User: How can an antibody grip a site that mixes exposed strand backbone and greasy side chains with an acidic loop and nearby arginines? The target is a DUF2185 domain-containing protein from Comamonadaceae.

Target sequence: MTWNFLQPRNLAVITTNRVVAGENEVLHVSHDEDDGGWQFLDGAAFAEADALVVGLGRMIDSDPTLAELADLPEGFVAKRRSKSDAWVRERRV

Starting antibody Fv: VH: EVQLVESGGGLVQPGGSLRLSCAASGYTFKSYFMNWVRQAPGKGLEWMGWIYTSKGLRIYADSVKGRFTFSLDTSKSTAYLQMNSLRAEDTAVYYCARRTYTIDFRYWGQGTLVTVSS VL: DIQMTQSPSSLSASVGDRVTITCKASQNIDEEIAWYQQKPGKAPKALIYSADERFSGVPYRFSGSGSGTDFTLTISSLQPEDFATYYCQQEEIDPWTFGQGTKVEIK

The two are predicted to dock like this:
């Protein structure tokens, strides 16, 4: 797979323990304006205890459908109802 | 260039407390992850955890969880390590180390010595 | 947690020798390993990231290789300034743990 992100594979990104365990899919992705960081979340309620940090490359390798979001601008979120649904992008207010 | 300077080390009795500071300077827009690493005399590096400076998320190594707390003063570009209930095995040089979102910037301070002794 | 096991713990070598240090991760970390050099009384200095990428200013005699769980730092021709302790660190998934270190000593 070609690496299309501007960020390197080892960029630290925020996800959840449920996503890493394979229990939940990534359904909500944000590229944050305030810190330039990325979050790959399952859309469930999110608390500090749920947070887990992994390399960006690990997220993409585990779910190649995330690679479509390589051009998601800072300040935007992408949401989908399931892994098989298209991403809907919107600017975060 | 990015520089990190630790301070606040010294001699403290067992059971005591001490707060270390890590002051950051240079032309980095944001600190991404500020790590704390310690090294006991003659021993290897021990990762202690990190604080994510923009969101305040904190991860601690099991060896220090519950006794040590990370915090920030973003207005001063300074991270803090509050150490409580200190033990002799906490004697070490304490480093802060910054992982930025770019690969080229794995900066370390020069360390500050904490000695826990009666 | 991912455990990083270095070998050897120490080695003796002469100037000009080829030195190989290995690091094994307890689970797959892809290429997300860094290598550091530390001299007595000094902070660690970053050498290699992403298994095989040198930081700017690091001499070409330092090279890294590996993927998955098995990684190697090689010094192709040891110089007097290379006698130090070397550490690996995984950067794939927190906690970002270090190996126990490898001390390279003059023979």
């Amino acid at each position: 797979m070609t690496w299309n992100f501007l960020q390197p594979r080892n960029l630290a990104v925020i996800t959840t323990n449920r996503v890493v365990a394979g229990e939940n899919e990534v359904l909500h992705v944000s590229h944050d304006e305030d810190d330039g960081g990325w979050q790959f979340l399952d859309g469930a309620a999110f608390a500090e205890a749920d947070a887990l940090v992994v390399g960006l490359g690990r997220m993409i390798d585990s779910d190649p459908t995330l690679a479509e979001l390589a051009d998601l601008p800072e300040g935007f979120v992408a949401k989908r109802r399931s892994k098989s649904d298209a991403w809907v992008r919107e600017r975060r207010v | 260039e990015v520089q990190l300077v630790e301070s606040g080390g010294g001699l403290v009795q067992p059971g005591g407390s001490l707060r270390l500071s890590c002051a950051a300077s240079g032309y980095t827009f944001k600190s991404y992850f500020m790590n704390w690493v310690r090294q006991a005399p003659g021993k290897g590096l021990e990762w202690m955890g990190w604080i994510y400076t923009s969101k305040g998320l904190r991860i601690y190594a099991d060896s220090v969880k519950g006794r040590f707390t990370f915090s920030l003063d973003t207005s001063k570009s300074t991270a803090y390590l509050q150490m409580n209930s200190l033990r002799a095995e906490d004697t070490a040089v304490y480093y802060c180390a910054r992982r930025t979102y770019t690969i080229d910037f794995r900066y370390w301070g020069q360390g500050t010595l904490v000695t826990v002794s009666s | 947690d991912i455990q990083m096991t270095q070998s050897p713990s120490s080695l003796s070598a002469s100037v000009g020798d080829r030195v190989t240090i290995t690091c094994k991760a307890s689970q797959n970390i892809d290429e997300e390993i860094a290598w550091y050099q530390q001299k007595p009384g000094k902070a660690p200095k970053a050498l290699i990231y992403s298994a095989d990428e040198r930081f700017s200013g690091v001499p070409y005699r330092f090279s890294g290789s590996g993927s998955g769980t098995d990684f190697t730092l090689t010094i192709s021709s040891l110089q007097p300034e290379d006698f130090a302790t070397y550490y690996c660190q995984q950067e794939e998934i927190d906690p970002w743990t270090f190996g126990q270190g490898t001390k390279v000593e003059i023979k």

Advisor: It has to cover the nonpolar patches while offering partners to the polar groups it takes out of water. All structures and outcomes here are computed predictions, and none comes from an assay. HC and LC mark the antibody's heavy and light chains, each numbered sequentially. Every round modifies the template, meaning the best design so far.

User: Judge the HC W50N variant: does binding to the target drop?

Advisor: No, predicted binding holds steady. HC Trp50 rests against target Val53, while the smaller, polar Asn makes no lasting contact. That packing seems dispensable here. The template stays.

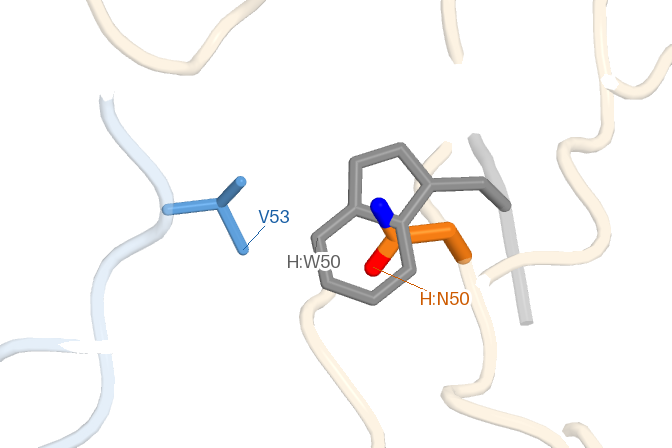
HC W50N near target Val53, with the old side chain gray, the new one orange and target residues blue. The close-ups each come from a single predicted structure, whose polar contacts are dashed; the text follows the consensus of the predictions, so the two can differ.

User: Any binding penalty from HC Y32Q+G56R?

Advisor: None is predicted, and no bonus either, so neither is kept. Neither Tyr nor Gln at HC 32 holds a steady contact. Arg56, like Gly before it, only grazes target Glu48, so the added charge finds no firm partner.

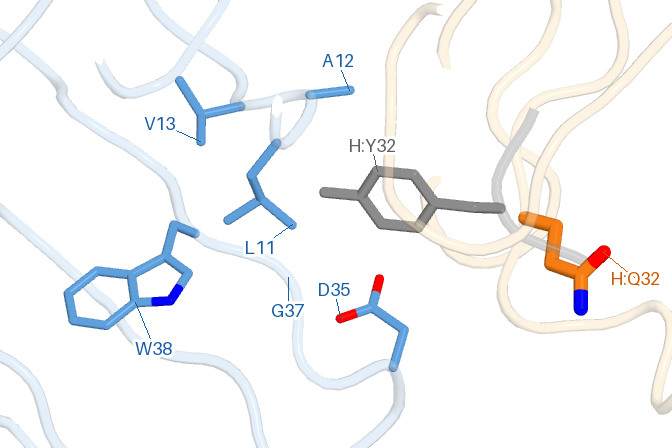
HC Y32Q near target Ala12, Asp35 and Gly37.

User: If the template acquires HC S54R + LC D30A, which direction would binding move?

Advisor: Probably nowhere; the prediction stays flat. HC 54 trades a hydrogen bond to target Asp35 for a salt bridge with target Asp34. LC Ala30 gives up a bridge to target Arg9 but escapes the like charge of target Asp61, and LC Glu32 takes over Arg9. These exchanges may cancel. The template is unchanged.

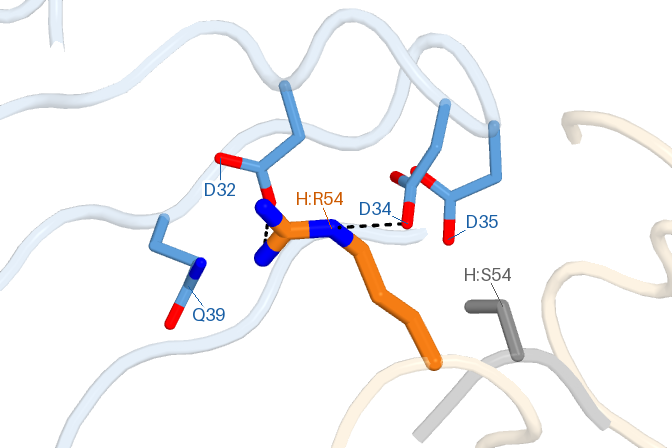
HC S54R among target Asp32, Asp34, Asp35 and Gln39.

User: Judge HC L57V + LC D94W: does binding drop?

Advisor: Yes, predicted binding drops sharply, and the pair is discarded. In the template, HC Leu57 lies against target Ile14, Glu48 and Ala51, and LC Asp94 hydrogen-bonds to the backbone of target Val53. The variant cannot be placed reliably, so its contacts are unknown. Val may be too short or Trp too bulky, but their effects cannot be separated.

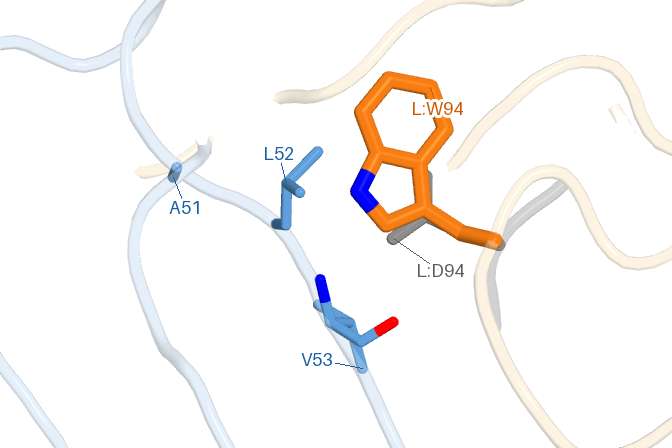
LC D94W beside target Ala51, Leu52 and Val53.

User: Any penalty from HC K30S + LC E32D?

Advisor: None; the prediction is a bonus, and both enter the template. HC 30 has no steady contact either way. LC Glu32 only brushes target Asn10, whereas the shorter Asp forms a salt bridge with target Arg9. HC Phe33 also gains packing on target Ile14. Better carboxylate placement is a plausible cause, though the replacements are only seen together.

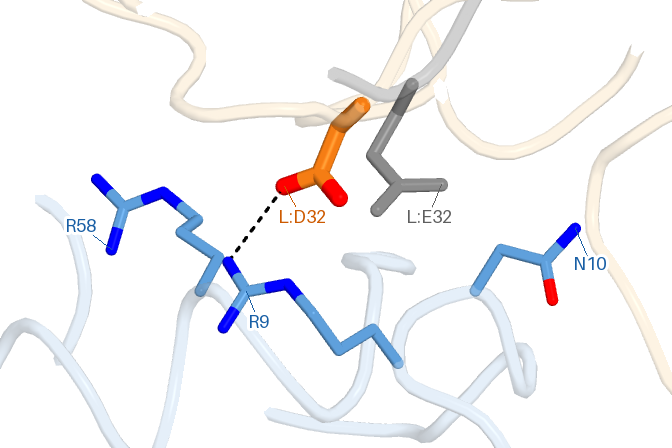
LC E32D near target Arg9, Asn10 and Arg58.

User: Suppose the template takes HC F33I. Which way would binding go?

Advisor: Downward, most likely, so Phe stays. Its ring spans target Ala12, Ile14 and Val53, while Ile reaches only Val53. Neighboring HC Tyr32 also loses its hold on target Ala12 and Gly37. This patch seems to need the breadth of a ring as well as a greasy surface.

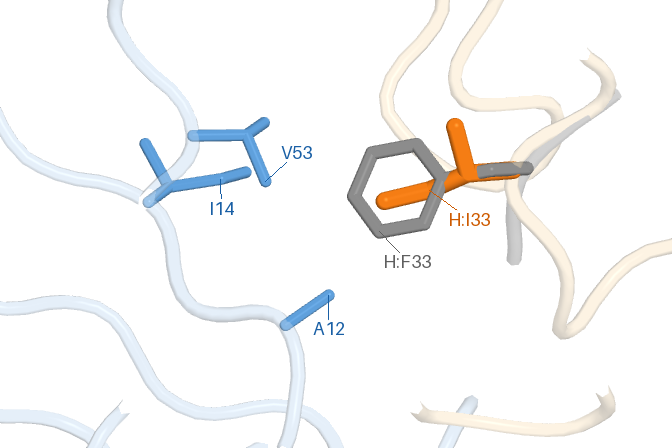
HC F33I facing target Ala12, Ile14 and Val53.

User: Does HC R58K make binding drop?

Advisor: No, it holds steady in the prediction, and Arg remains. Lys preserves the backbone hydrogen bond to target Glu48 but loses the salt bridge. Some HC packing appears elsewhere while several LC polar contacts vanish, which may even out.

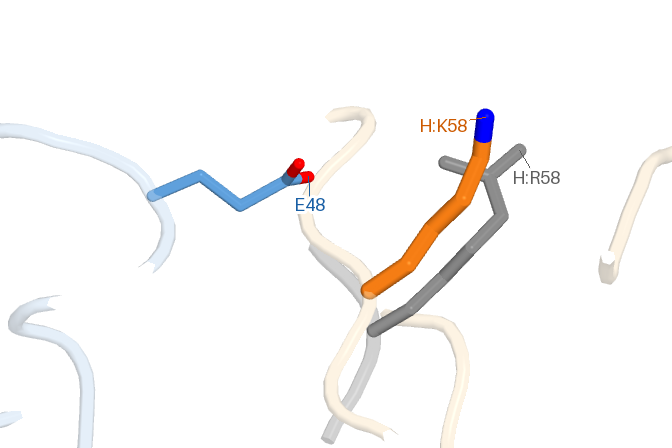
HC R58K beside target Glu48.

User: Is there a penalty for LC D30E+E92L?

Advisor: No computed penalty, and no bonus. LC Glu30 loses both the attraction to target Arg9 and the repulsion from target Asp61. LC Leu92 loses the backbone hydrogen bond to target Gly55 and the packing on target Arg58, and merely skims target Val53 and Val54. The contacts don't explain why this costs so little. Neither is kept.

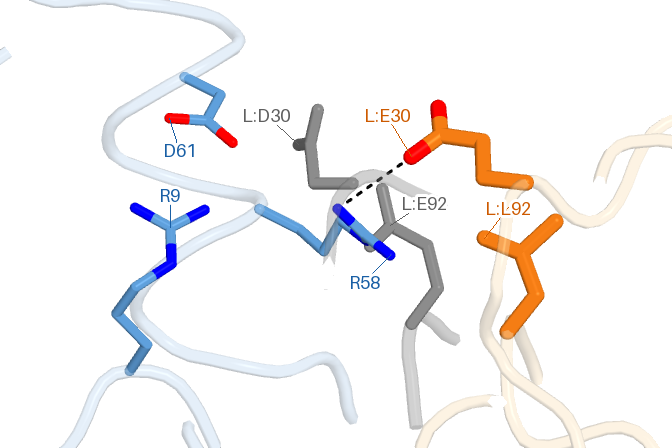
LC E92L and D30E near target Arg9, Arg58 and Asp61.

User: With HC Y52L + LC E92V in the template, where would binding move?

Advisor: Upward, by prediction, and both carry forward. HC Tyr52 packs on target Ile14 and Asp35 and hydrogen-bonds to the latter, while Leu hardly reaches either. LC Val92 retains Glu's backbone bond to target Gly55 and its packing on target Arg58. New contacts appear elsewhere: HC Ser54 with target Asp35, HC Tyr101 with target Leu11, and LC Asn28 with target Arg58. The interface may settle better around smaller side chains, but neither replacement can claim the credit alone.

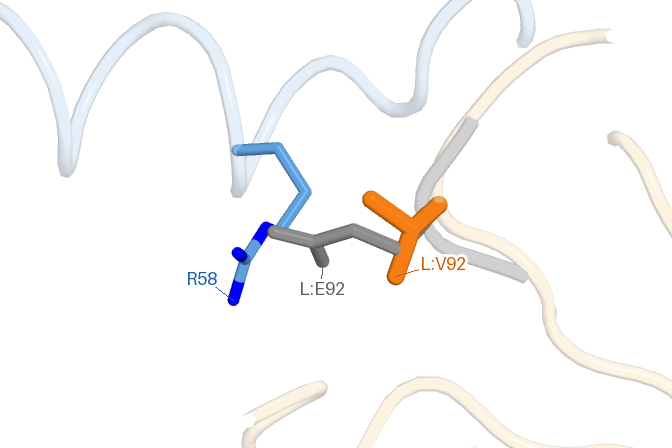
LC E92V against target Arg58.

User: Judge HC R58K on this template: does binding drop?

Advisor: No, predicted binding climbs, and Lys joins the template. Both residues make the same backbone hydrogen bond to target Glu48, so the contacts offer no explanation. Since this replacement is neutral on the earlier template, its value appears to depend on its surroundings.

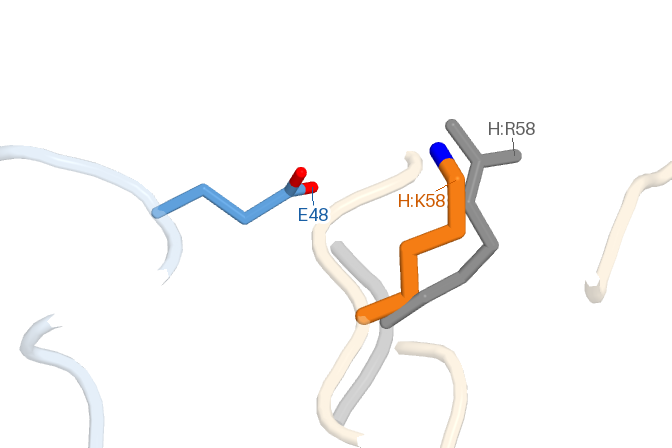
HC R58K near target Glu48.

User: Any binding penalty from LC I29L+D94H?

Advisor: Yes, a predicted penalty, so both are dropped. LC 29 only grazes target Arg58 as either residue. LC His94 keeps the hydrogen bonds to target Val53 and adds packing on target Leu52, while HC Ile59 loses target Ala49. As with Trp, a larger residue at LC 94 accompanies a setback, which hints at limited room, but each comes with a second replacement.

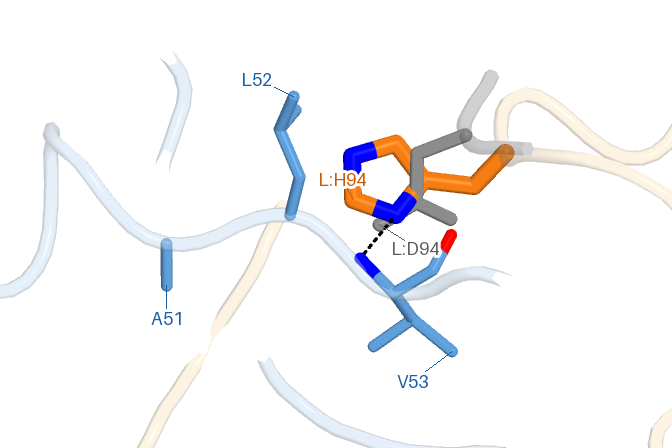
LC D94H beside target Ala51, Leu52 and Val53.

User: If the template acquires HC S31G+Y101F, which direction would binding take?

Advisor: Upward, most likely, and both are adopted. HC 31 scarcely touches target Asp35 before or after. HC Phe101 keeps Tyr's backbone bond to target Ala12 and its packing on target Leu11, and now also lies against target Ala12, Asp35 and Gly37. HC Tyr32 withdraws from Ala12 and Asp35. Without a hydroxyl to accommodate, the ring may sit more snugly, though flexibility from Gly31 could also help.

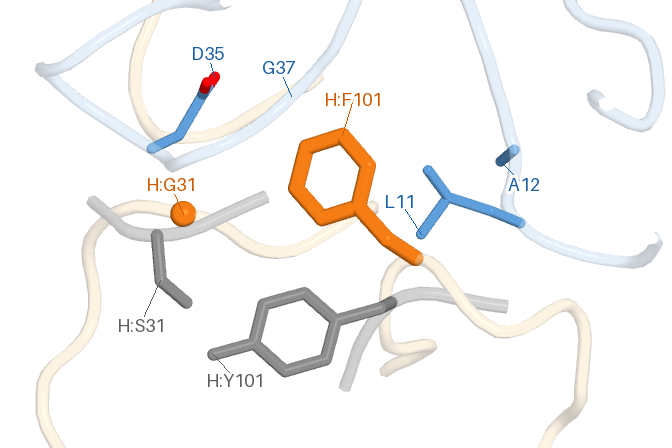
HC Y101F and S31G by target Leu11, Ala12, Asp35 and Gly37.

User: Judge the HC D104P variant: does binding fall?

Advisor: No, it climbs in the prediction, and Pro is kept. Neither residue has a steady target contact, but HC Thr102 gains packing on target Pro8, and LC Ile93 on target Leu52. Proline restricts the backbone, so it may hold the third HC binding loop in a useful shape. Removing a charge could matter too.

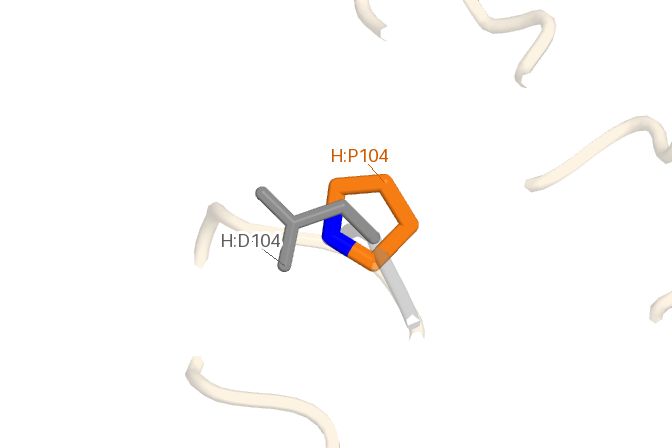
HC D104P, with no target residue close enough to draw.

User: Any penalty from the reversal LC V92E?

Advisor: None is expected, and no bonus either, so Val stays. Glu keeps the same backbone bond and packing and adds a salt bridge with target Arg58. However, LC Asp30 switches from that arginine to target Arg9, so Arg58 seems just to change partners. The result also suggests that Val92 itself contributes little extra on this template.

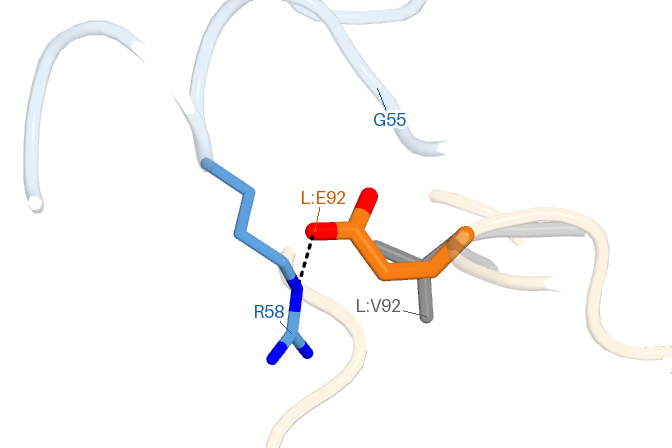
LC V92E near target Gly55 and Arg58.

User: Were the template to take HC T100S, where would binding go?

Advisor: Probably nowhere; it is modelled as flat. Neither side chain engages the target steadily, so the lost methyl has little to affect. Thr remains.

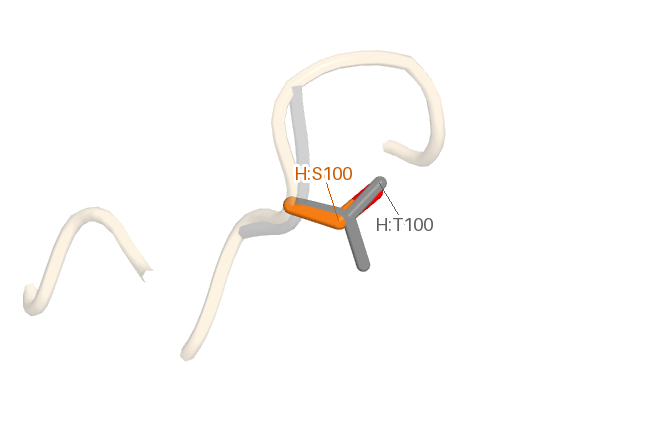
HC T100S, with no target residue near enough to show.

User: Judge HC K55S + LC I93M: does binding drop?

Advisor: Yes, predicted binding drops, and the template stands. HC Lys55 packs on target Ile14 and forms salt bridges with target Asp32, Asp34 and Asp35. Ser, short and neutral, loses all of this. LC Met93 keeps Ile's contact with target Val54 but not with target Leu52. Leaving the acidic cluster without its positive partner is a likely cause, though the lost packing may share the blame.

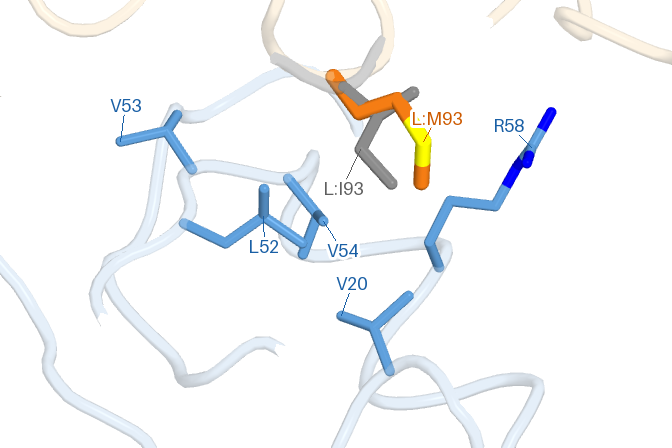
LC I93M among target Val20, Leu52, Val53 and Val54.

User: Any binding penalty from HC W50Y?

Advisor: None predicted, and no bonus, so Trp stays. Tyr covers target Val53 as Trp does, although HC Leu57 slips off target Phe46. Together with the Asn result, this suggests a tolerant position.

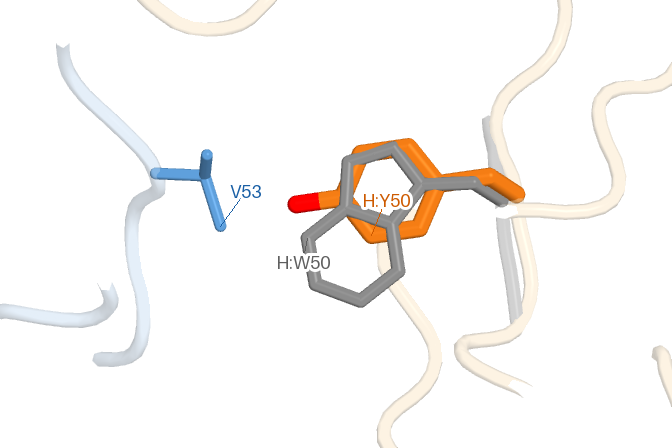
HC W50Y against target Val53.

User: Which design comes out best overall?

Advisor: The template carrying HC K30S+S31G+Y52L+R58K+Y101F+D104P and LC E32D+E92V. It is predicted to bind far better than the starting antibody, with a confidently modelled interface.

Final antibody: VH: EVQLVESGGGLVQPGGSLRLSCAASGYTFSGYFMNWVRQAPGKGLEWMGWILTSKGLKIYADSVKGRFTFSLDTSKSTAYLQMNSLRAEDTAVYYCARRTFTIPFRYWGQGTLVTVSS VL: DIQMTQSPSSLSASVGDRVTITCKASQNIDEDIAWYQQKPGKAPKALIYSADERFSGVPYRFSGSGSGTDFTLTISSLQPEDFATYYCQQEVIDPWTFGQGTKVEIK

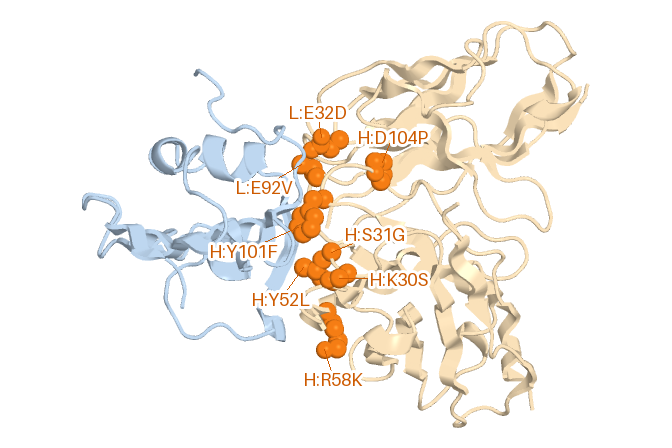
The final complex, with the target pale blue, the binder pale orange and side chains that differ from the start as orange spheres.

User: What does this target want from a binder?

Advisor: The predictions favor broad nonpolar cover along its exposed strands. HC Phe33 covers target Ala12 and Val53, HC Phe101 lies over target Leu11 through Ala12 and against Gly37, HC Leu57 reaches target Ile14, Phe46 and Ala51, and LC Ile93 meets target Leu52 and Val54. Backbone hydrogen bonds accompany this packing, from HC 101, LC 94 and LC 92 to target Ala12, Val53 and Gly55 respectively.

For the charged edges, they favor a long positive side chain at HC 55 facing the target's aspartate cluster, Lys at HC 58 beside target Glu48, and LC carboxylates near the target's arginines, though an extra salt bridge brings no automatic gain. Behind the interface, they favor Pro at HC 104. HC 50, HC 100 and LC 92 appear forgiving.

They argue against trading the HC 33 ring for Ile. With less certainty, since these replacements come in pairs, they also disfavor shortening HC 57, removing the HC 55 charge, putting Met at LC 93 or Leu at LC 29, and enlarging LC 94.